Varying the binding loops of a nanobody against a HigA antidote protein

The target was a HigA-family addiction module antidote protein from Bacteroidota, and the binder was a 120-residue nanobody. Every structure and outcome here was computed, and none was measured.

Target sequence: MNRKIKHNTHPGELFREEIINAYGLTITEVAEMLGVTRPAISNLVNEKAGMSPMMALRIAKVFGGNAALWVRMQATYDLREAESNWENIKLKPYKQAQIA

Starting nanobody: ELQLVESGGGLVQAGGSLTVSCAASGDVSRVVWMGWSRQAPGKERELVAEILFGSIISYADTVKGRFTISRDNAKNTLYLQMNSLKPEDTAMYYCAARQILPGGRIKEHWGQGTQVTVSG

Folding the sequences together gives this model.
């Protein structure tokens, strides 16, 4: 039985869906509310930039919620991206060191 | 204009359960955050539970595992299910919402509160 491949959700995808699609906000409005540039928001929601800790703090301050949630979501995304390249890395566990 | 009305408060025995409700009416558009706060006599108001963007939920440490926040979008109603109640949960419980107005300004709305009293 083949398992479905899980989608790796970028924090920007969630932010786009929860802000732009759900509430009819614009990138311009969000940028002004968060005190950042329009490109900063555009790059985040188009998944060209990650969710920085400073952006997470701004979101939590202005809209509410917990900044740590956004930071953890970004870390999870980054780990999953790295795992897709992992099988090409050959390393030996410290405890399994070879004895010649 | 957005209005919030809490209900469901009352007297309950320690260890019991109670659900409080918050009905939102009027202009409910662009409400990006809703939450429950409480204020006990002689204490500062504290956030108990919140929903950001309709799906991102957080709780105060003092209520984790005992309280559940939810909302019914069809009824525009926010709920707080409170289980395993303790005397220290006795407080006036307030519903709040944050609404984005034209021009990107945020308005915070509060209800009048509903009293929850937990007797030991």
């Amino acid at each position: 039985m083949n398992r479905k491949i899980k989608h790796n959700t970028h924090p920007g995808e969630l932010f786009r869906e929860e802000i732009i699609n759900a509430y009819g906000l614009t990138i311009t409005e969000v940028a002004e509310m968060l005190g950042v540039t329009r490109p900063a928001i555009s790059n985040l929601v188009n998944e060209k930039a990650g969710m920085s800790p400073m952006m997470a703090l701004r979101i939590a301050k202005v809209f509410g919620g917990n900044a740590a949630l956004w930071v953890r979501m970004q870390a999870t995304y980054d780990l999953r991206e790295a795992e897709s390249n992992w099988e090409n890395i050959k390393l030996k566990p410290y405890k399994q060191a070879q004895i010649a | 204009e957005l209005q919030l009305v809490e209900s469901g408060g009352g007297l309950v025995q320690a260890g019991g359960s109670l659900t409080v409700s918050c009905a939102a009416s009027g202009d409910v558009s662009r409400v990006v955050w809703m939450g429950w706060s409480r204020q006990a006599p002689g204490k500062e108001r504290e956030l108990v539970a919140e929903i950001l963007f309709g799906s991102i939920i957080s709780y105060a440490d003092t209520v984790k595992g005992r309280f559940t926040i939810s909302r019914d979008n069809a009824k525009n109603t926010l709920y707080l299910q409170m289980n395993s109640l303790k005397p220290e949960d006795t407080a006036m419980y307030y519903c709040a919402a944050r609404q984005i107005l034209p021009g990107g300004r945020i308005k915070e709305h509060w209800g009048q509160g509903t009293q929850v009293t937990v007797s030991g």

Residues are numbered sequentially along each chain, without an antibody numbering scheme. The starting design used all three binding loops. In CDR1, R30 formed a salt bridge with target E29, V32 lay against target Y23, and W33 covered target G64. In CDR2, E50 hydrogen-bonded to the backbone of target G65, L52 rested on target F63 and G64, and F53 sat among the target's helical residues E18, I19, Y23, F63 and W70. The backbone of G54 hydrogen-bonded to target Y23, and I56 met target W70. In CDR3, R98 hydrogen-bonded to the backbone of target F63, while I100 and I106 covered a hydrophobic patch of target L25, M33, V62 and F63. Each round was compared with the baseline, the best design up to that point.

Round 1. R30G+W33L was predicted to bind far worse than the starting design. Glycine could not make the salt bridge to target E29, and leucine offered less surface to target G64 than tryptophan had. No reliable binding arrangement emerged, and this round alone could not divide the blame.

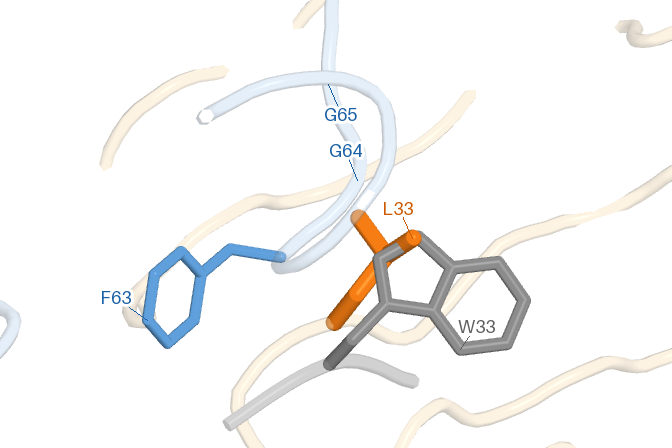
W33L is shown beside target F63, G64 and G65, with the old side chain gray, the new one orange and target residues blue. Each close-up shows one of several predicted models, with close polar atoms joined by dashes; only those that persist from model to model count as bonds in the text.

Round 2. R30G alone also came out far behind in the prediction. The pairing with target E29 was gone, and the nanobody could not be placed with confidence. Arginine's reach and hydrogen-bonding ability probably mattered, although glycine may also have loosened CDR1.

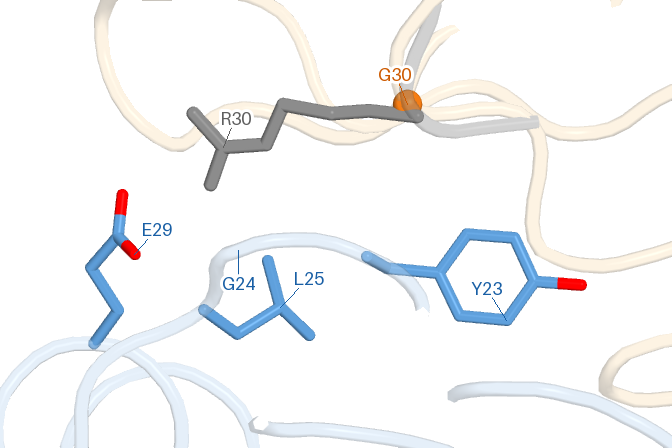
R30G is shown with target Y23, G24, L25 and E29.

Round 3. W33S was predicted to impair binding severely. Tryptophan had covered target G64, a loop residue whose lack of a side chain lets a flat ring approach the backbone. Serine presumably left that surface uncovered, though the variant gave no dependable structure to inspect.

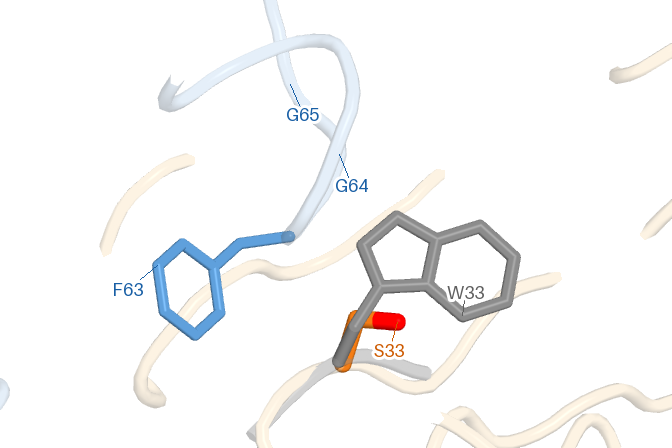
W33S appears next to target F63, G64 and G65.

Round 4. L52I+S58K was predicted to destabilize the complex greatly. Binder L52 had rested on target F63 and G64, while S58 only grazed target N66 and L69. The new contacts were uncertain. Isoleucine branches closer to the backbone than leucine and may have fitted poorly, or the long lysine may have crowded the interface edge.

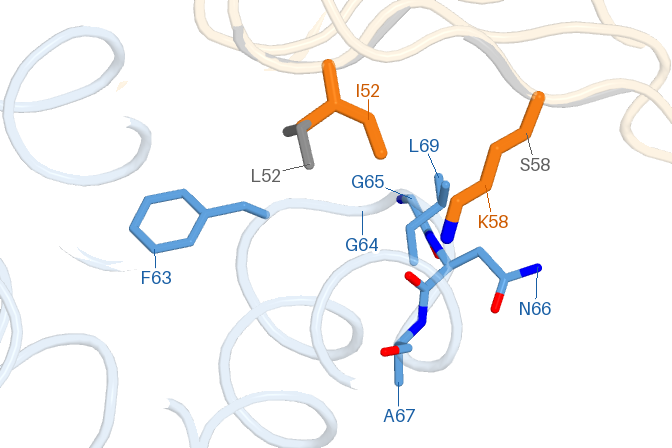
L52I+S58K is shown with target F63, G64, N66 and L69.

Round 5. With F53W, the nanobody was predicted to bind far worse. Phenylalanine had already been hemmed in by target E18, I19, Y23, F63 and W70. The larger ring probably lacked room, which would explain why no convincing complex formed.

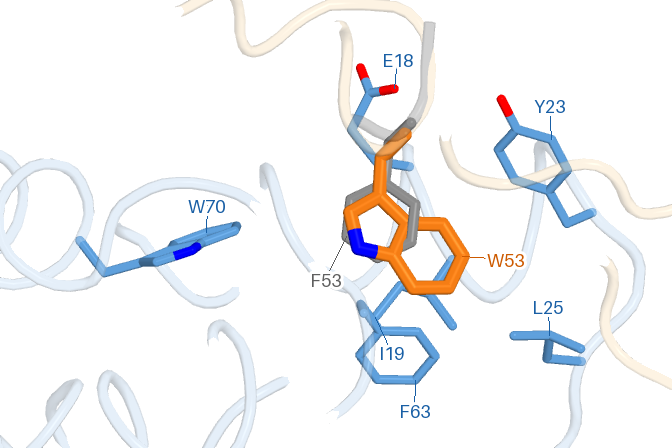
F53W is shown among target E18, I19, Y23, F63 and W70.

Round 6. R30W+I106D was predicted to be very harmful. It removed the charge that paired with target E29 and put an acid where isoleucine had met target M33 and V62. Burying a charge against nonpolar residues is usually costly, but either change could have caused the loss of a defined binding mode.

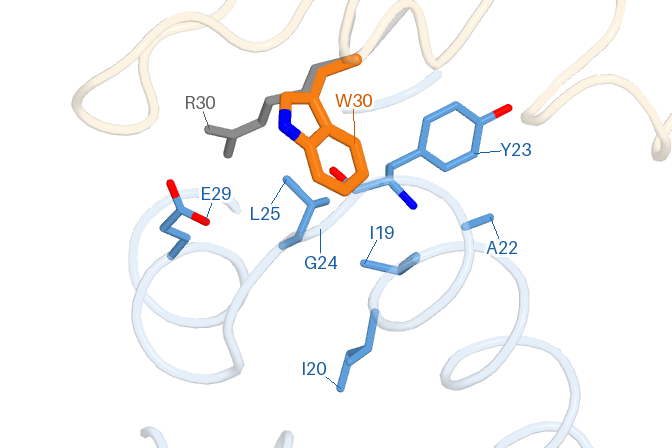
R30W appears with target Y23, G24, L25 and E29.

Round 7. L52Y+G103E fell far behind the baseline in the prediction. Tyrosine may have been too bulky for leucine's place on target F63 and G64. Binder G103 had only brushed target E29, but a glutamate there could have repelled it. With no trustworthy placement, both explanations remained open.

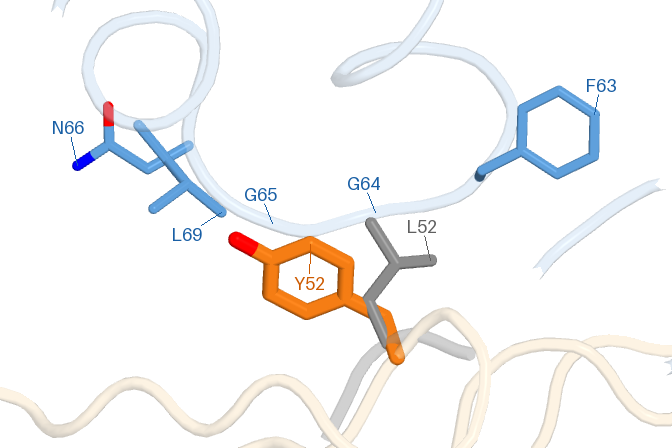
L52Y is shown with target F63, G64, G65, N66 and L69.

Round 8. V32I+R98I was predicted to impair binding greatly. Isoleucine added bulk where binder V32 had met target Y23, and at position 98 it could not replace arginine's hydrogen bond to the backbone of target F63. The complex was poorly defined, and the starting design remained the baseline.

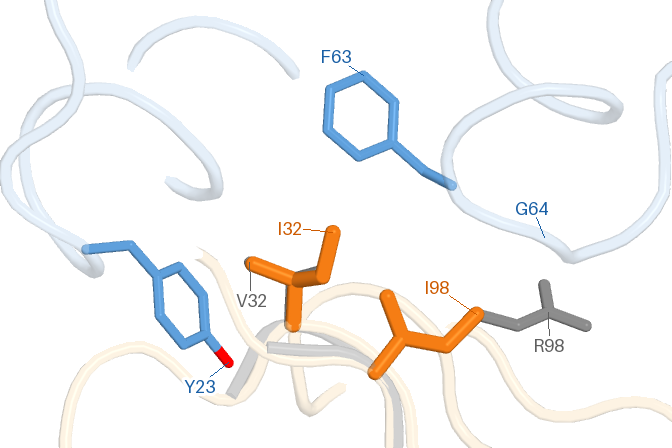
V32I+R98I is shown with target Y23, F63 and G64.

Round 9. G54R+S55K was predicted to improve binding. Where glycine had made a backbone hydrogen bond to target Y23, R54 lay against that tyrosine and formed a salt bridge with target E18. S55 had scarcely reached E18, whereas K55 rested on both target L14 and E18. Elsewhere, binder V31 gained a backbone hydrogen bond to target Y23, and binder L52 reached target G65. Long, positive side chains plausibly suited this acidic spot with its nonpolar neighbours, though neither change was tested alone. Both were carried forward.

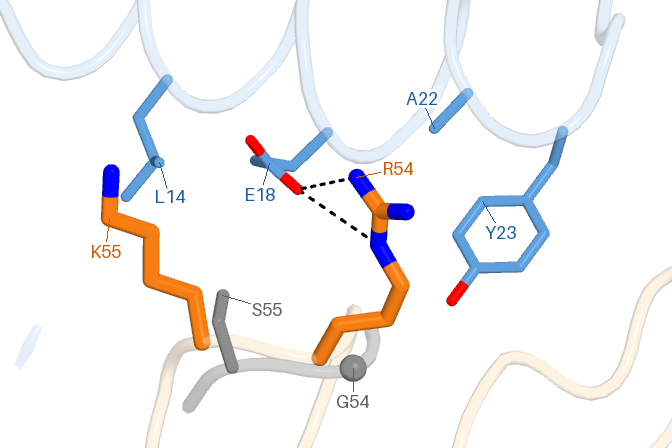
G54R+S55K is shown with target L14, E18, A22 and Y23.

Round 10. R54M+S58D came out ahead of that new baseline in the prediction. M54 gave up the salt bridge to target E18 and only skimmed target Y23. D58, however, turned serine's marginal contact into close packing against target N66 and L69, with a hydrogen bond to N66. Binder R30 exchanged its salt bridge with target E29 for a hydrogen bond to the backbone of target Y23, and binder I100 moved from target M33 and F63 toward Y23. Aspartate is a good acceptor for an asparagine amide and may have outweighed the losses, but its effect was not isolated. Both changes joined the baseline.

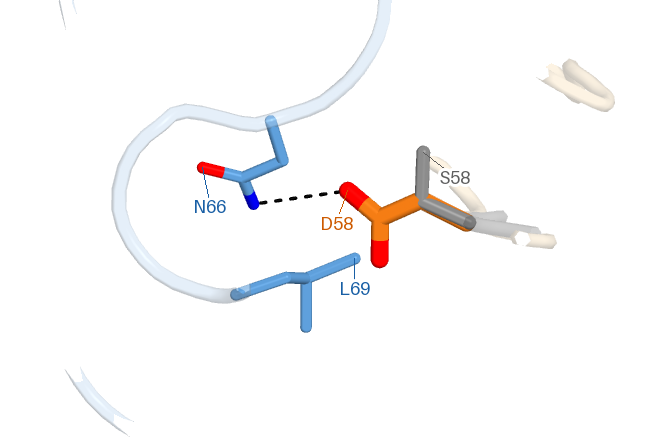
S58D appears beside target N66 and L69.

Round 11. V31I+W33S was predicted to bind far worse and gave no reliable complex. Binder V31 had bonded to target Y23 through its backbone, which isoleucine could in principle still do. Taking the tryptophan off target G64 was the likelier cause, since W33S alone had been enough in round 3.

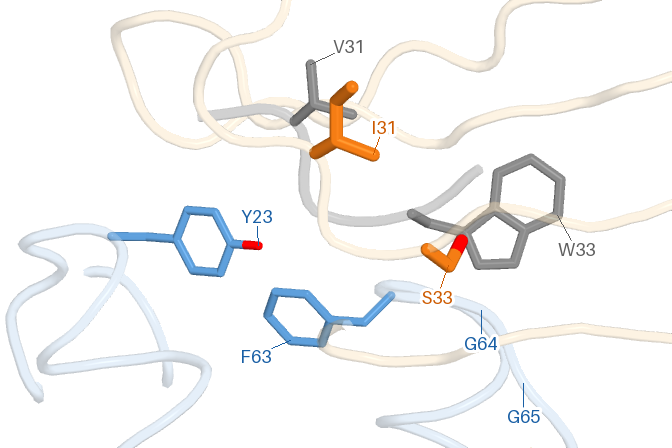
V31I+W33S is shown with target Y23, F63, G64 and G65.

Round 12. I57L was predicted to be harmful, though less drastically. Isoleucine had lightly touched target L69, and leucine made no consistent contact. Binder L52 also lost its contact with target G65, as did I100 with target Y23 and I106 with target F63. Position 57 may therefore have helped set how the nanobody sat, and isoleucine was retained.

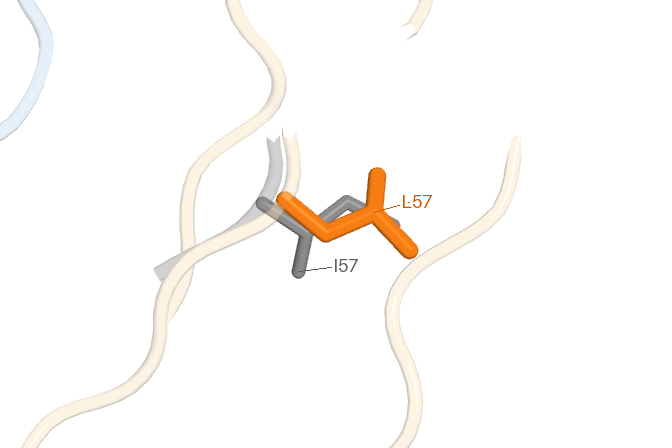
I57L is shown with no target residue near enough to draw.

Round 13. R30L+I100V was predicted to destabilize the complex severely. Leucine's side chain could not hydrogen-bond to the backbone of target Y23 as arginine had, and valine had less reach toward target Y23 and L25 than isoleucine. Either loss could explain why the nanobody found no settled position.

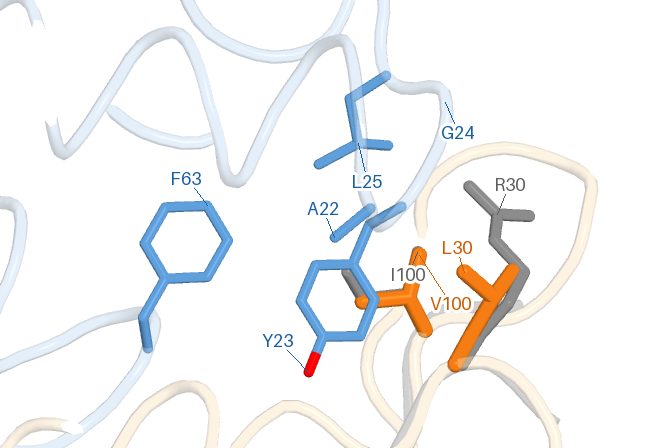
R30L+I100V is shown with target Y23, G24, L25 and F63.

Round 14. F53A was predicted to be helpful. In the baseline, phenylalanine had lain against target F15, E18 and W70, and alanine kept only E18. Binder L52 gained contact with target I19 and binder R98 gained a hydrogen bond to the backbone of target V62, although binder I106 lost target F63. Removing the ring may have let the neighbouring residues settle more closely, consistent with the poor result for the larger tryptophan. A53 was carried forward.

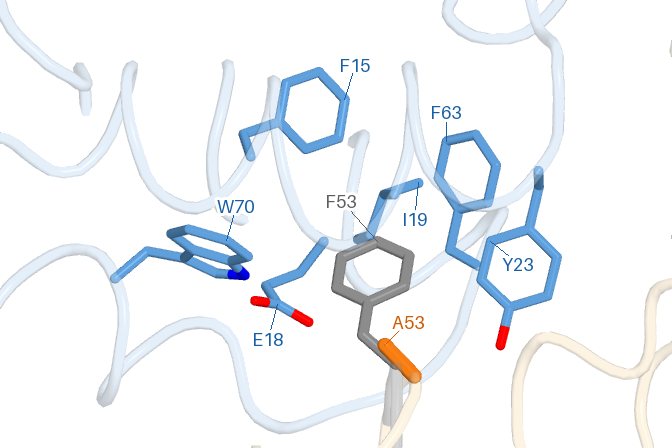
F53A is shown among target F15, E18, I19, Y23, F63 and W70.

Round 15. R98F was predicted to impair binding heavily. Arginine had hydrogen-bonded to the backbone of target K61 and V62, near a helix end, where carbonyl groups are often free to accept such bonds. Phenylalanine's ring has no equivalent donor, a likely reason that no credible complex emerged.

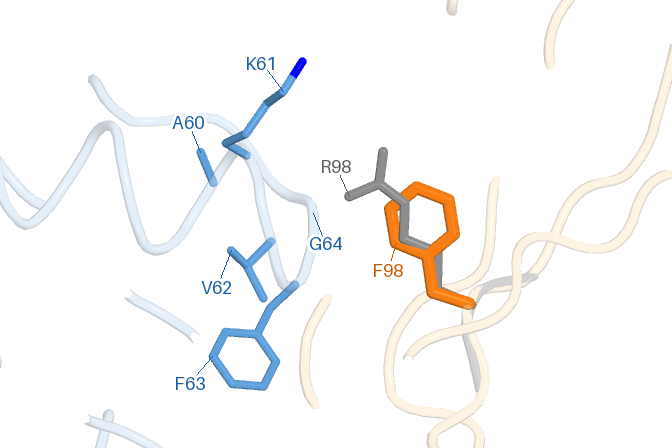
R98F appears with target A60, K61, V62, F63 and G64.

Round 16. V31H+R98Y came out far behind in the prediction, with its placement unresolved. Tyrosine's single hydroxyl probably could not reproduce arginine's bonds to target K61 and V62. Histidine may also have disturbed the backbone bond from binder position 31 to target Y23.

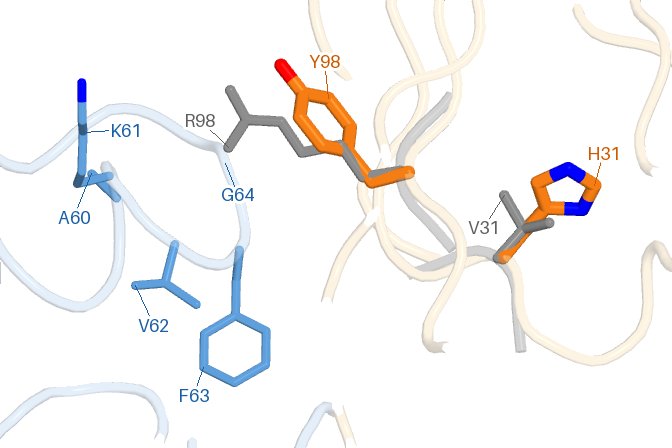
V31H+R98Y is shown with target A60, K61, V62, F63 and G64.

Round 17. R30K+A53V was predicted to bind far worse, leaving the baseline unchanged. Lysine kept the charge but lacked the branched head of the arginine that had bonded to the backbone of target Y23. Valine added branching near the backbone where alanine had met target E18. Size alone was an unlikely explanation, since phenylalanine had been accommodated there, and no firm structure showed which change was responsible.

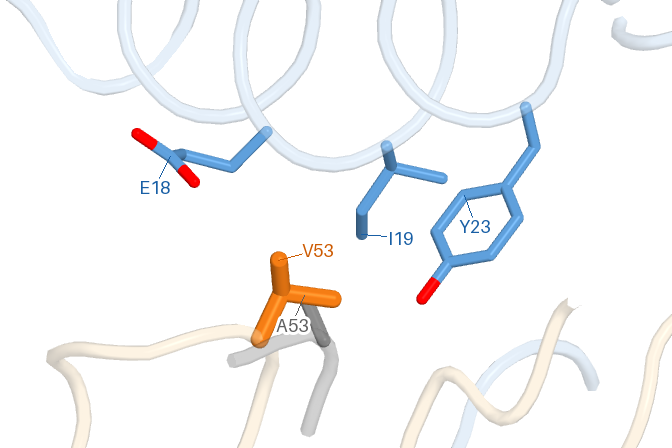
A53V is shown with target E18, I19 and Y23.

The best design was that of round 14. It carried F53A+G54M+S55K+S58D, had a confidently modelled interface and was predicted to bind far better than the start.

Final nanobody: ELQLVESGGGLVQAGGSLTVSCAASGDVSRVVWMGWSRQAPGKERELVAEILAMKIIDYADTVKGRFTISRDNAKNTLYLQMNSLKPEDTAMYYCAARQILPGGRIKEHWGQGTQVTVSG

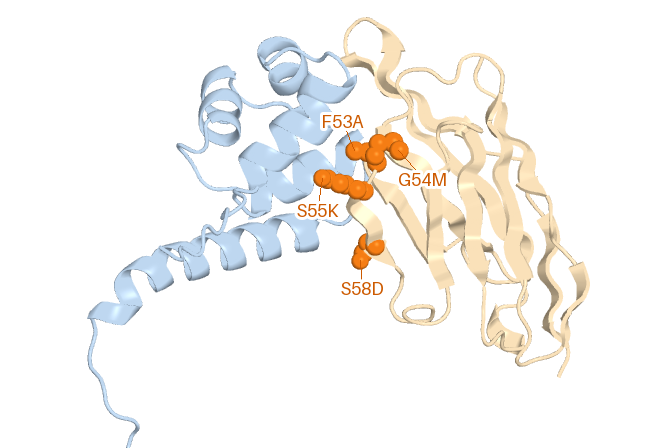
The whole final complex is shown with the target pale blue, the binder pale orange and the side chains that differ from the start as orange spheres.

Against this target, the predictions favored a binder that combined hydrogen bonds to the target's backbone with closely fitted nonpolar side chains. Single changes gave the clearest support to three binder residues: R30, bonded to the backbone of target Y23; R98, bonded to that of target K61 and V62; and W33, whose broad ring covered target G64. Binder E50 added a bond to the backbone of target G65 but was never varied. Medium-sized aliphatic residues supplied much of the packing, with V32 and L52 around target I19 and F63, I56 on target L14 and W70, I100 on target Y23 and L25, and I106 on target M33.

In CDR2, the predictions favored a small residue at 53 and isoleucine over leucine at 57. They also favored designs with lysine at 55, which finally formed a salt bridge with target E18, and aspartate at 58, facing target N66, although each arrived with a second change. They argued against replacing either anchoring arginine, shrinking W33 or putting tryptophan at 53. A long list of contacts did not by itself make a residue worth keeping, since the nanobody was predicted to bind better without the ring of F53.